# Substitutions at the interface of a minibinder and a staphylococcal toxin

Target, a death-on-curing family toxin from a type II toxin-antitoxin system of Staphylococcus hominis: MLYLKDQDIITINILVNKNFDVEANDKVVKVPTALDSVIKNVQQTIGGKLIYSSIEECAAYYLRGLSQGHIFFNGNKRTAFLGMAMFLRLNGKQLNCTNEEAYQFTKQVAENRAMKVKIIASWIKRHCK

Starting minibinder, 63 residues: MSSFQFLEELLLYIFEDEKKYEILQNPKKSIKEKIKIVEKAYKEQAKKYPKEAKEYLKEKKKQ

Folding the sequences together gives this model.
Amino acid sequence: MLYLKDQDIITINILVNKNFDVEANDKVVKVPTALDSVIKNVQQTIGGKLIYSSIEECAAYYLRGLSQGHIFFNGNKRTAFLGMAMFLRLNGKQLNCTNEEAYQFTKQVAENRAMKVKIIASWIKRHCK
Amino acid sequence: MSSFQFLEELLLYIFEDEKKYEILQNPKKSIKEKIKIVEKAYKEQAKKYPKEAKEYLKEKKKQ
């Protein structure tokens, strides 16, 4: 399973903000510890077994962690969705949903801190090719 | 191609370009330098997909 690195997620945030012509902030990451937590926890094990053992569960964890973590100054929801989508692509899967479906689901995840990874993973399974 | 699909393809383009990816993975490179690399990649891909690149920028301005 190919995981995202912290610099991959930073690159995604730069891209989704689309502000190429304005003076860049010296910092993109608002809460570095929150970013580090997502990167480490997606690969977390208990008793030598991955907590998130499927591609869809890892993708779900990325969506939730990046959308709820307040990691970046801007673009957290868009970064979370594109990060999840890229993780899927790196692992041989591709989302098949409309932009509106993506937006509404990402918003639902970002606003519901109690949403379980299993529920998000189920949505991902239903919207993959 | 949707604007989201354009972003996915642009990211794959960036991740597959060894020179760009190496700079972007270096934590000692400034954010300003990384923004320039992403912008360069956007301009290169915009030549291949000009309508999709234009639509992507329009969506930012709708905010």

The site is largely helical. Binder helix 1 lies across a hydrophobic surface formed by target I12, L15, F81, L82 and M86, bordered by target R89. Helix 2 meets target D8, helix 3 covers target I14 and F20, and helix 4 reaches target K18.

All structures and changes in binding described here are computed, and none has been checked by experiment. Each design modifies the incumbent, the best design so far. Substitutions are always in the binder, and residues of the toxin are marked as such.

## 1. F4Y and Y56F

F4 in helix 1 rests on target F81 and L82, while Y56 in helix 4 touches target K18 and hydrogen-bonds to the backbone of target L15. With the two aromatics exchanged, predicted affinity is higher, and this design becomes the incumbent.

Y4 now contacts target F81, C97 and N99 and bonds to the C97 backbone. F56 lies against target L15 and K18, its backbone bonding to the latter. A hydroxyl may be better placed near the target's loop than beside its leucine, although neither substitution is tested alone.

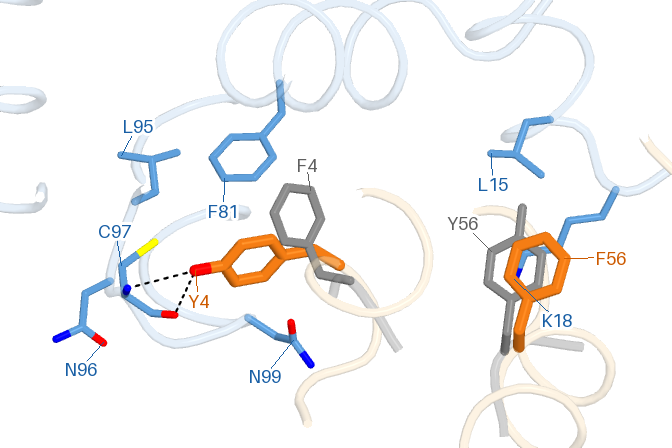
F4Y and Y56F near target L15, K18, F81 and C97, with old side chains gray, new ones orange and target residues blue. Only one of the repeated predictions is pictured each time, with dashes for its possible hydrogen bonds; the text goes by what most predictions agree on, which may be fewer bonds.

## 2. E9P and V38G

E9 forms a salt bridge with target R89, and V38 sits against target I14, L15 and F20. Proline and glycine here give much lower predicted affinity. The binder cannot be placed reliably, but both residues tend to destabilize helices, so damage to the fold is plausible.

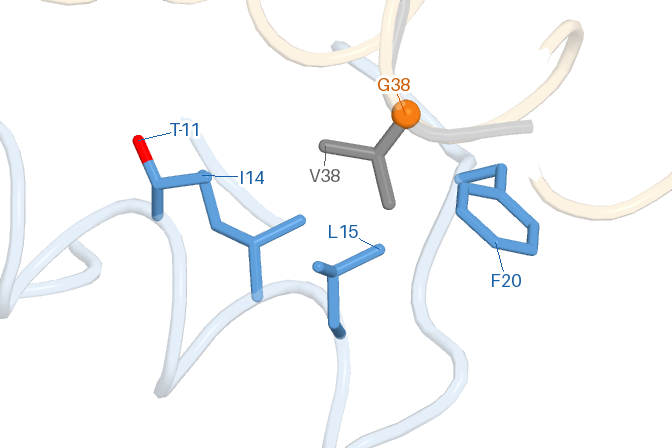
V38G beside target T11, I14, L15 and F20.

## 3. Y4H and Q25N

Histidine replaces the tyrosine touching target F81, C97 and N99, and asparagine replaces the helix 2 glutamine bonded to target D8. Predicted affinity is essentially unchanged, so the incumbent stays.

H4 keeps target F81, and its backbone bonds to target N99. N25 only grazes target K5 and Q7. Unless the changes offset each other, neither original hydrogen bond seems essential.

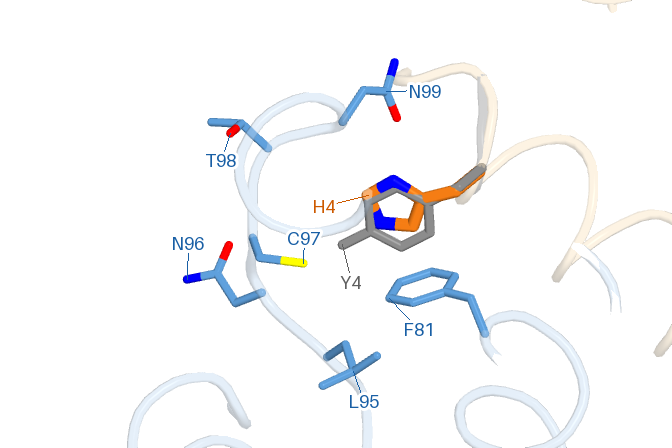
Y4H beside target F81, C97 and N99.

## 4. Q25H and I35M

Q25 bonds to target D8, and I35 in helix 3 covers target I14 and F20. Replacing both leaves predicted affinity far lower.

H25 still bonds to target D8 and M35 adds target V22, but binder Y21 loses its hold on that aspartate. The histidine ring may displace the tyrosine, though methionine could also contribute.

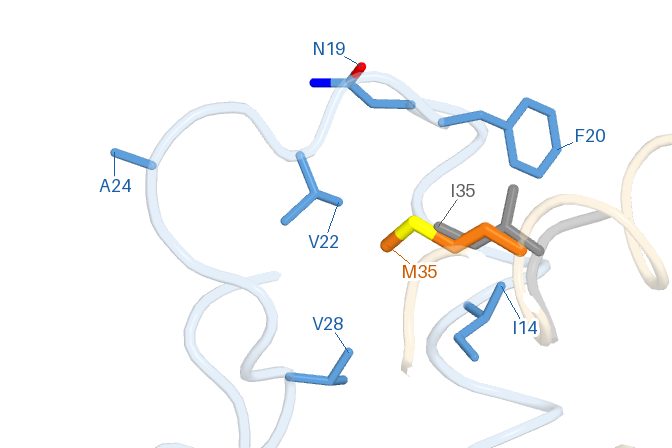
I35M beside target I14, F20 and V22.

## 5. L7W and F56L

L7 in helix 1 touches target L15 and L82, and F56 touches target L15 and K18. Enlarging the first while shrinking the second yields much lower predicted affinity.

W7 extends to target V16 and K18, whereas L56 loses target L15. The contacts of binder Y4 also shift, suggesting that the bulky indole nudges helix 1.

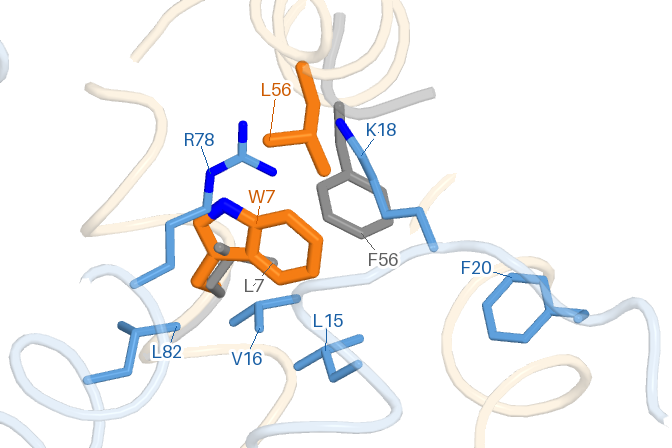
L7W and F56L among target L15, V16, K18 and L82.

## 6. F15K and Q63K

F15 in helix 1 leans on target D8 and M86, while terminal Q63 has no stable partner. Predicted affinity is lower with lysine at both.

K15 touches target L90 instead and makes no salt bridge with target D8. Lost aromatic packing is the likely cost.

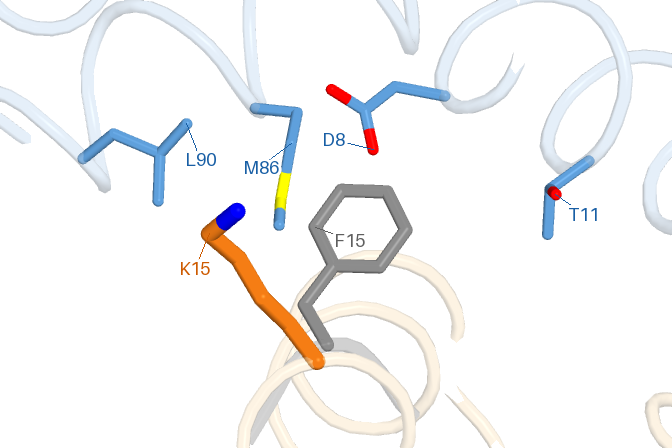
F15K near target D8, M86 and L90.

## 7. V38F and Q63H

Phenylalanine replaces the valine nestled against target I14, L15 and F20, and histidine replaces the unengaged Q63. The result is far lower predicted affinity.

F38 trades target F20 for T11, and binder I35, Y42 and F56 each lose an interaction. The ring probably takes more room than this patch offers.

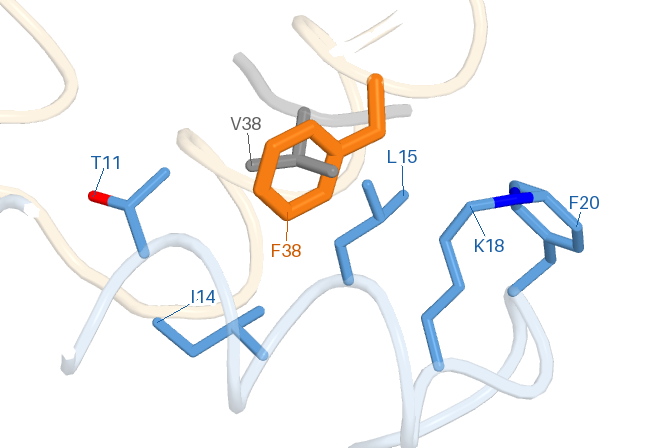
V38F beside target T11, I14, L15 and F20.

## 8. Q25R and K32M

Q25 hydrogen-bonds to target D8, while K32 in helix 3 only brushes target E23. This design has much lower predicted affinity than the incumbent.

M32 finds target V22, but R25 lies against the similarly charged target K5, and binder Y4 loses its bond to target C97. Repulsion may outweigh the added packing.

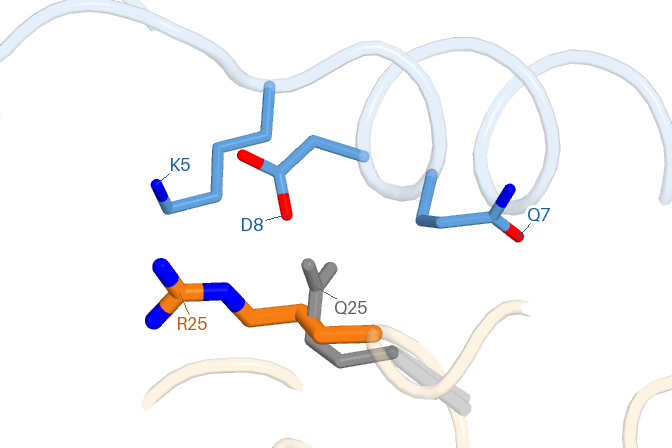
Q25R beside target K5, Q7 and D8.

## 9. L12F and Q25R

Arginine again replaces the glutamine bonded to target D8, while phenylalanine replaces L12, which touches target M86 and R89. Predicted affinity is far lower.

R25 now forms a salt bridge with target D8 yet remains near target K5, and F12 loses target M86. The ion pair apparently cannot repay the nearby like charge and disturbed packing.

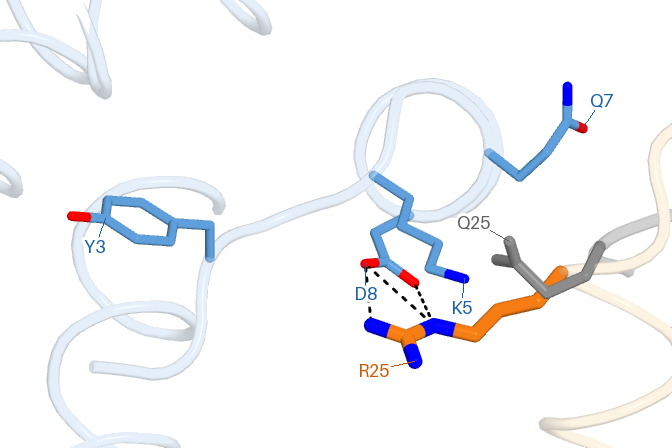
Q25R with target Y3, K5, Q7 and D8.

## 10. Y21D and L57W

Y21 in helix 2 both leans on and bonds to target D8, whereas L57 in helix 4 makes no lasting contact. Together, the substitutions lower predicted affinity.

W57 reaches target R78, but binder F56 releases target K18. D21 also puts a negative charge beside target D8, probably replacing attraction with repulsion.

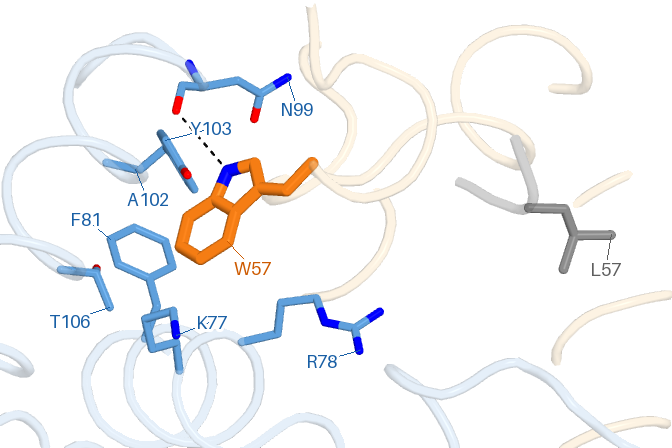
L57W near target R78, F81 and Y103, with the old binder overlaid on the new pose.

## 11. L24S and K62Q

L24 in helix 2 rests on target T11, and K62 in the tail has no regular partner. Predicted affinity comes out much lower.

Neither new residue holds the target, although binder K34 gains contact with target I10 and I14. The small loss of contact hardly explains so large an effect; the leucine may also support the binder's fold.

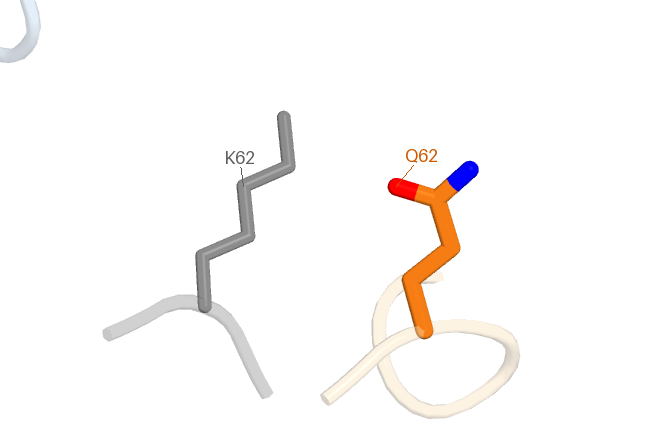
K62Q, with the old binder overlaid on the new pose and no target residue near enough to draw.

## 12. Y4Q and L10Y

Y4 engages target F81, C97 and N99, and L10 farther along helix 1 touches target L15. Predicted affinity barely moves, and neither substitution is kept.

Q4 retains only target F81, and Y10 still meets target L15. Binder L7 and F15 each shed a contact, so this surface seems to tolerate some rearrangement.

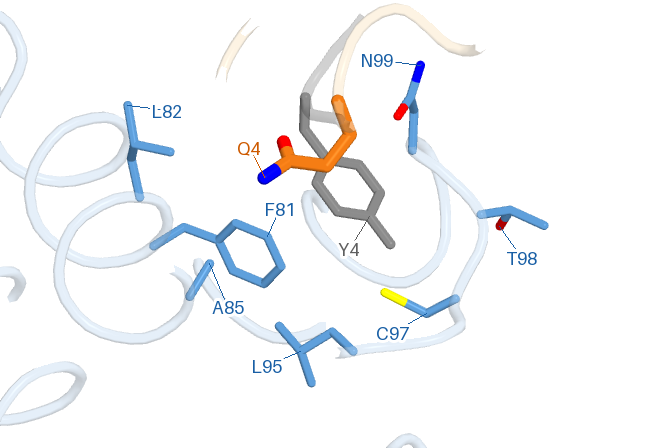
Y4Q beside target F81, C97 and N99.

## 13. S2T and Y42F

S2, just before helix 1, skims target N99, and Y42 in helix 3 lies on target F20. The pair gives higher predicted affinity and joins F4Y and Y56F in the new incumbent.

T2 settles against target N99, while F42 has no persistent target contact. Elsewhere, the backbone of binder S3 bonds to target N99, and binder E59 pairs with target R78. Threonine's extra methyl may help seat the amino terminus, but the benefit could come from either substitution.

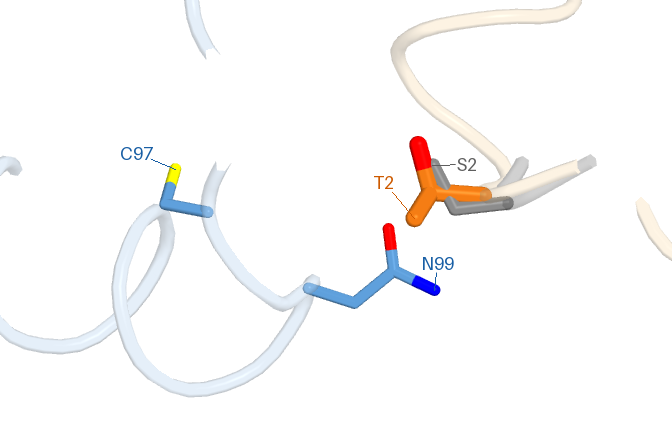
S2T beside target C97 and N99.

## 14. S3A and E8V

S3 bonds to target N99 through both side chain and backbone. E8 touches target A85 and M86 and forms a salt bridge with target R89. With both replaced, predicted affinity is about the same, and the incumbent stands.

A3 preserves the backbone bond, and V8 rests on target A85 and R89. New contacts, including binder Y4 with target L95, may balance the lost polar interactions.

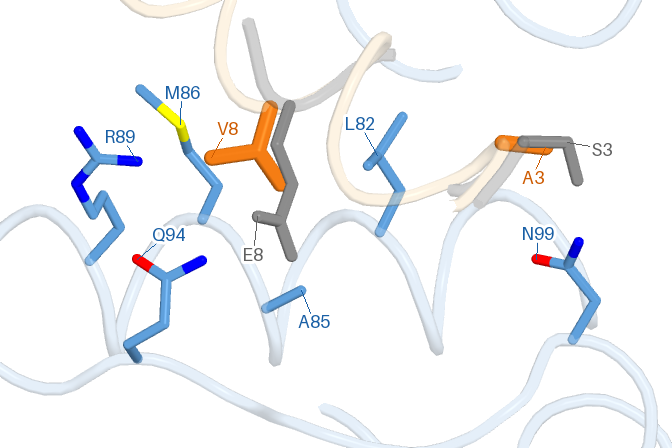
E8V and S3A near target A85, R89 and N99.

## 15. E9A and F56L

E9 pairs with target R89, and F56 covers target L15 and K18. Smaller side chains at both positions bring lower predicted affinity.

A9 offers no salt bridge, and L56 again loses target L15. Either loss could be responsible.

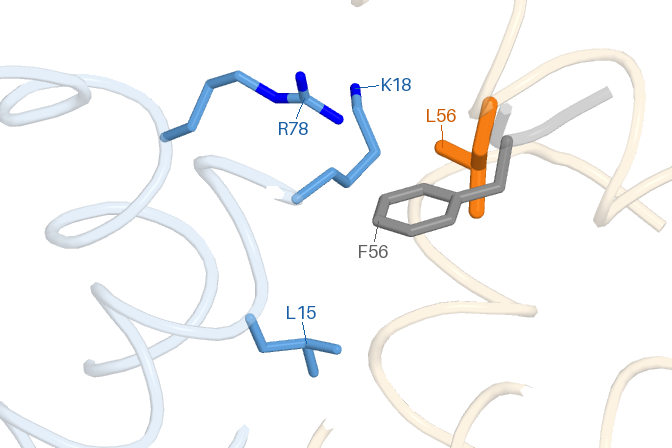
F56L beside target L15, K18 and R78.

## 16. L7G and A46E

L7 contacts target L15 and L82, while A46 in helix 3 has no consistent partner. Predicted affinity stays roughly level, and the pair is not carried forward.

G7 scarcely reaches the two leucines, and E46 remains unengaged. Added contacts from binder Y4, E8 and F56 may compensate for the missing side chain.

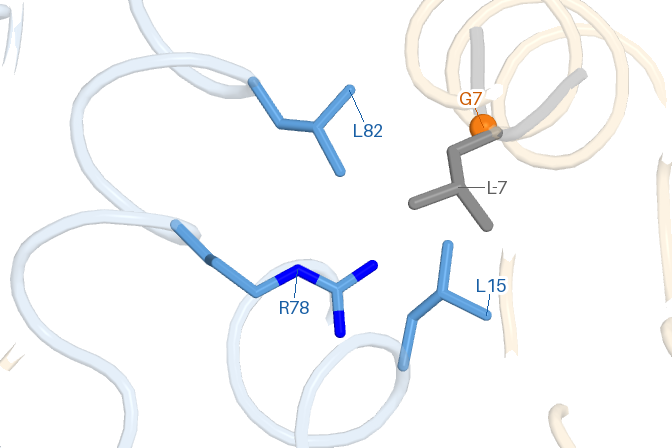
L7G beside target L15, R78 and L82.

## 17. E8K and Q25Y

Lysine replaces the glutamate paired with target R89, and tyrosine replaces the glutamine bonded to target D8. Predicted affinity is much lower.

No dependable arrangement of the complex emerges, so contacts cannot explain the result. Repulsion from target R89 and crowding near target D8 are both plausible.

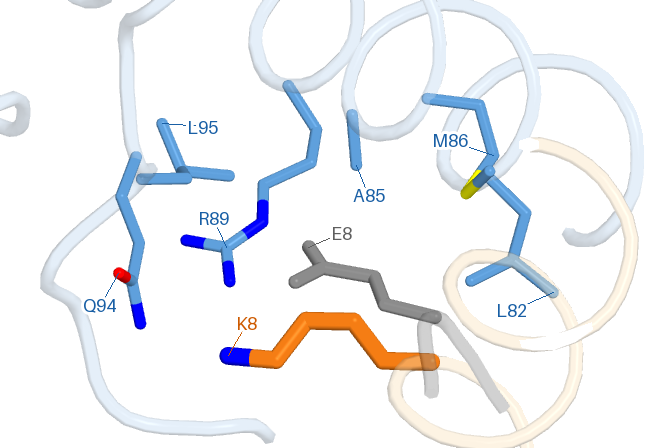
E8K near target A85, M86 and R89.

## What the target wants from a binder

The best overall is design 13, which carries S2T, F4Y, Y42F and Y56F. Its interface is modelled with confidence, and its predicted affinity is higher than that of the starting binder.

Final sequence: MTSYQFLEELLLYIFEDEKKYEILQNPKKSIKEKIKIVEKAFKEQAKKYPKEAKEFLKEKKKQ

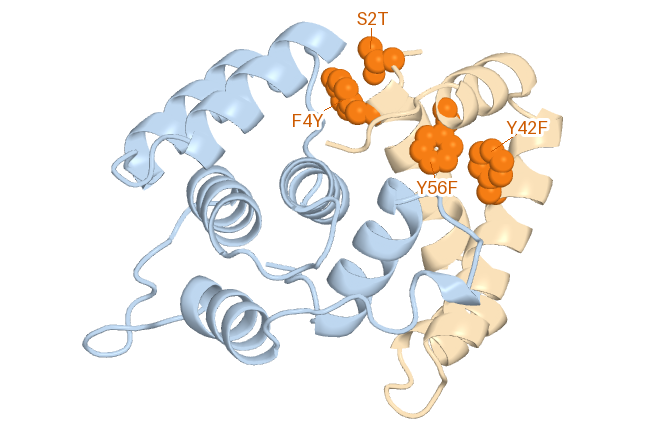
The final complex, with the target pale blue, the binder pale orange and side chains that differ from the start as orange spheres.

The predictions favor a closely fitted hydrophobic face, although paired substitutions leave individual preferences tentative. Binder L11, L12 and F15 cover target M86, L24 meets target T11, and I35 and V38 cover target I14 and F20. Valine appears to be the suitable size at position 38, and phenylalanine at 56 packs against target L15 where leucine does not.

Around this face, the predictions favor threonine at binder position 2 together with phenylalanine at 42, glutamate at 9 facing target R89, and tyrosine at 21 with a compact amide at 25 near target D8. Binder positions 4 and 10 are more permissive, and positions 7 and 8 accept smaller residues.

They disfavor like charges beside target K5, D8 or R89, added bulk at binder positions 7, 25 and 38, polar replacements for binder F15 or L24, and helix-breaking residues at positions 9 and 38.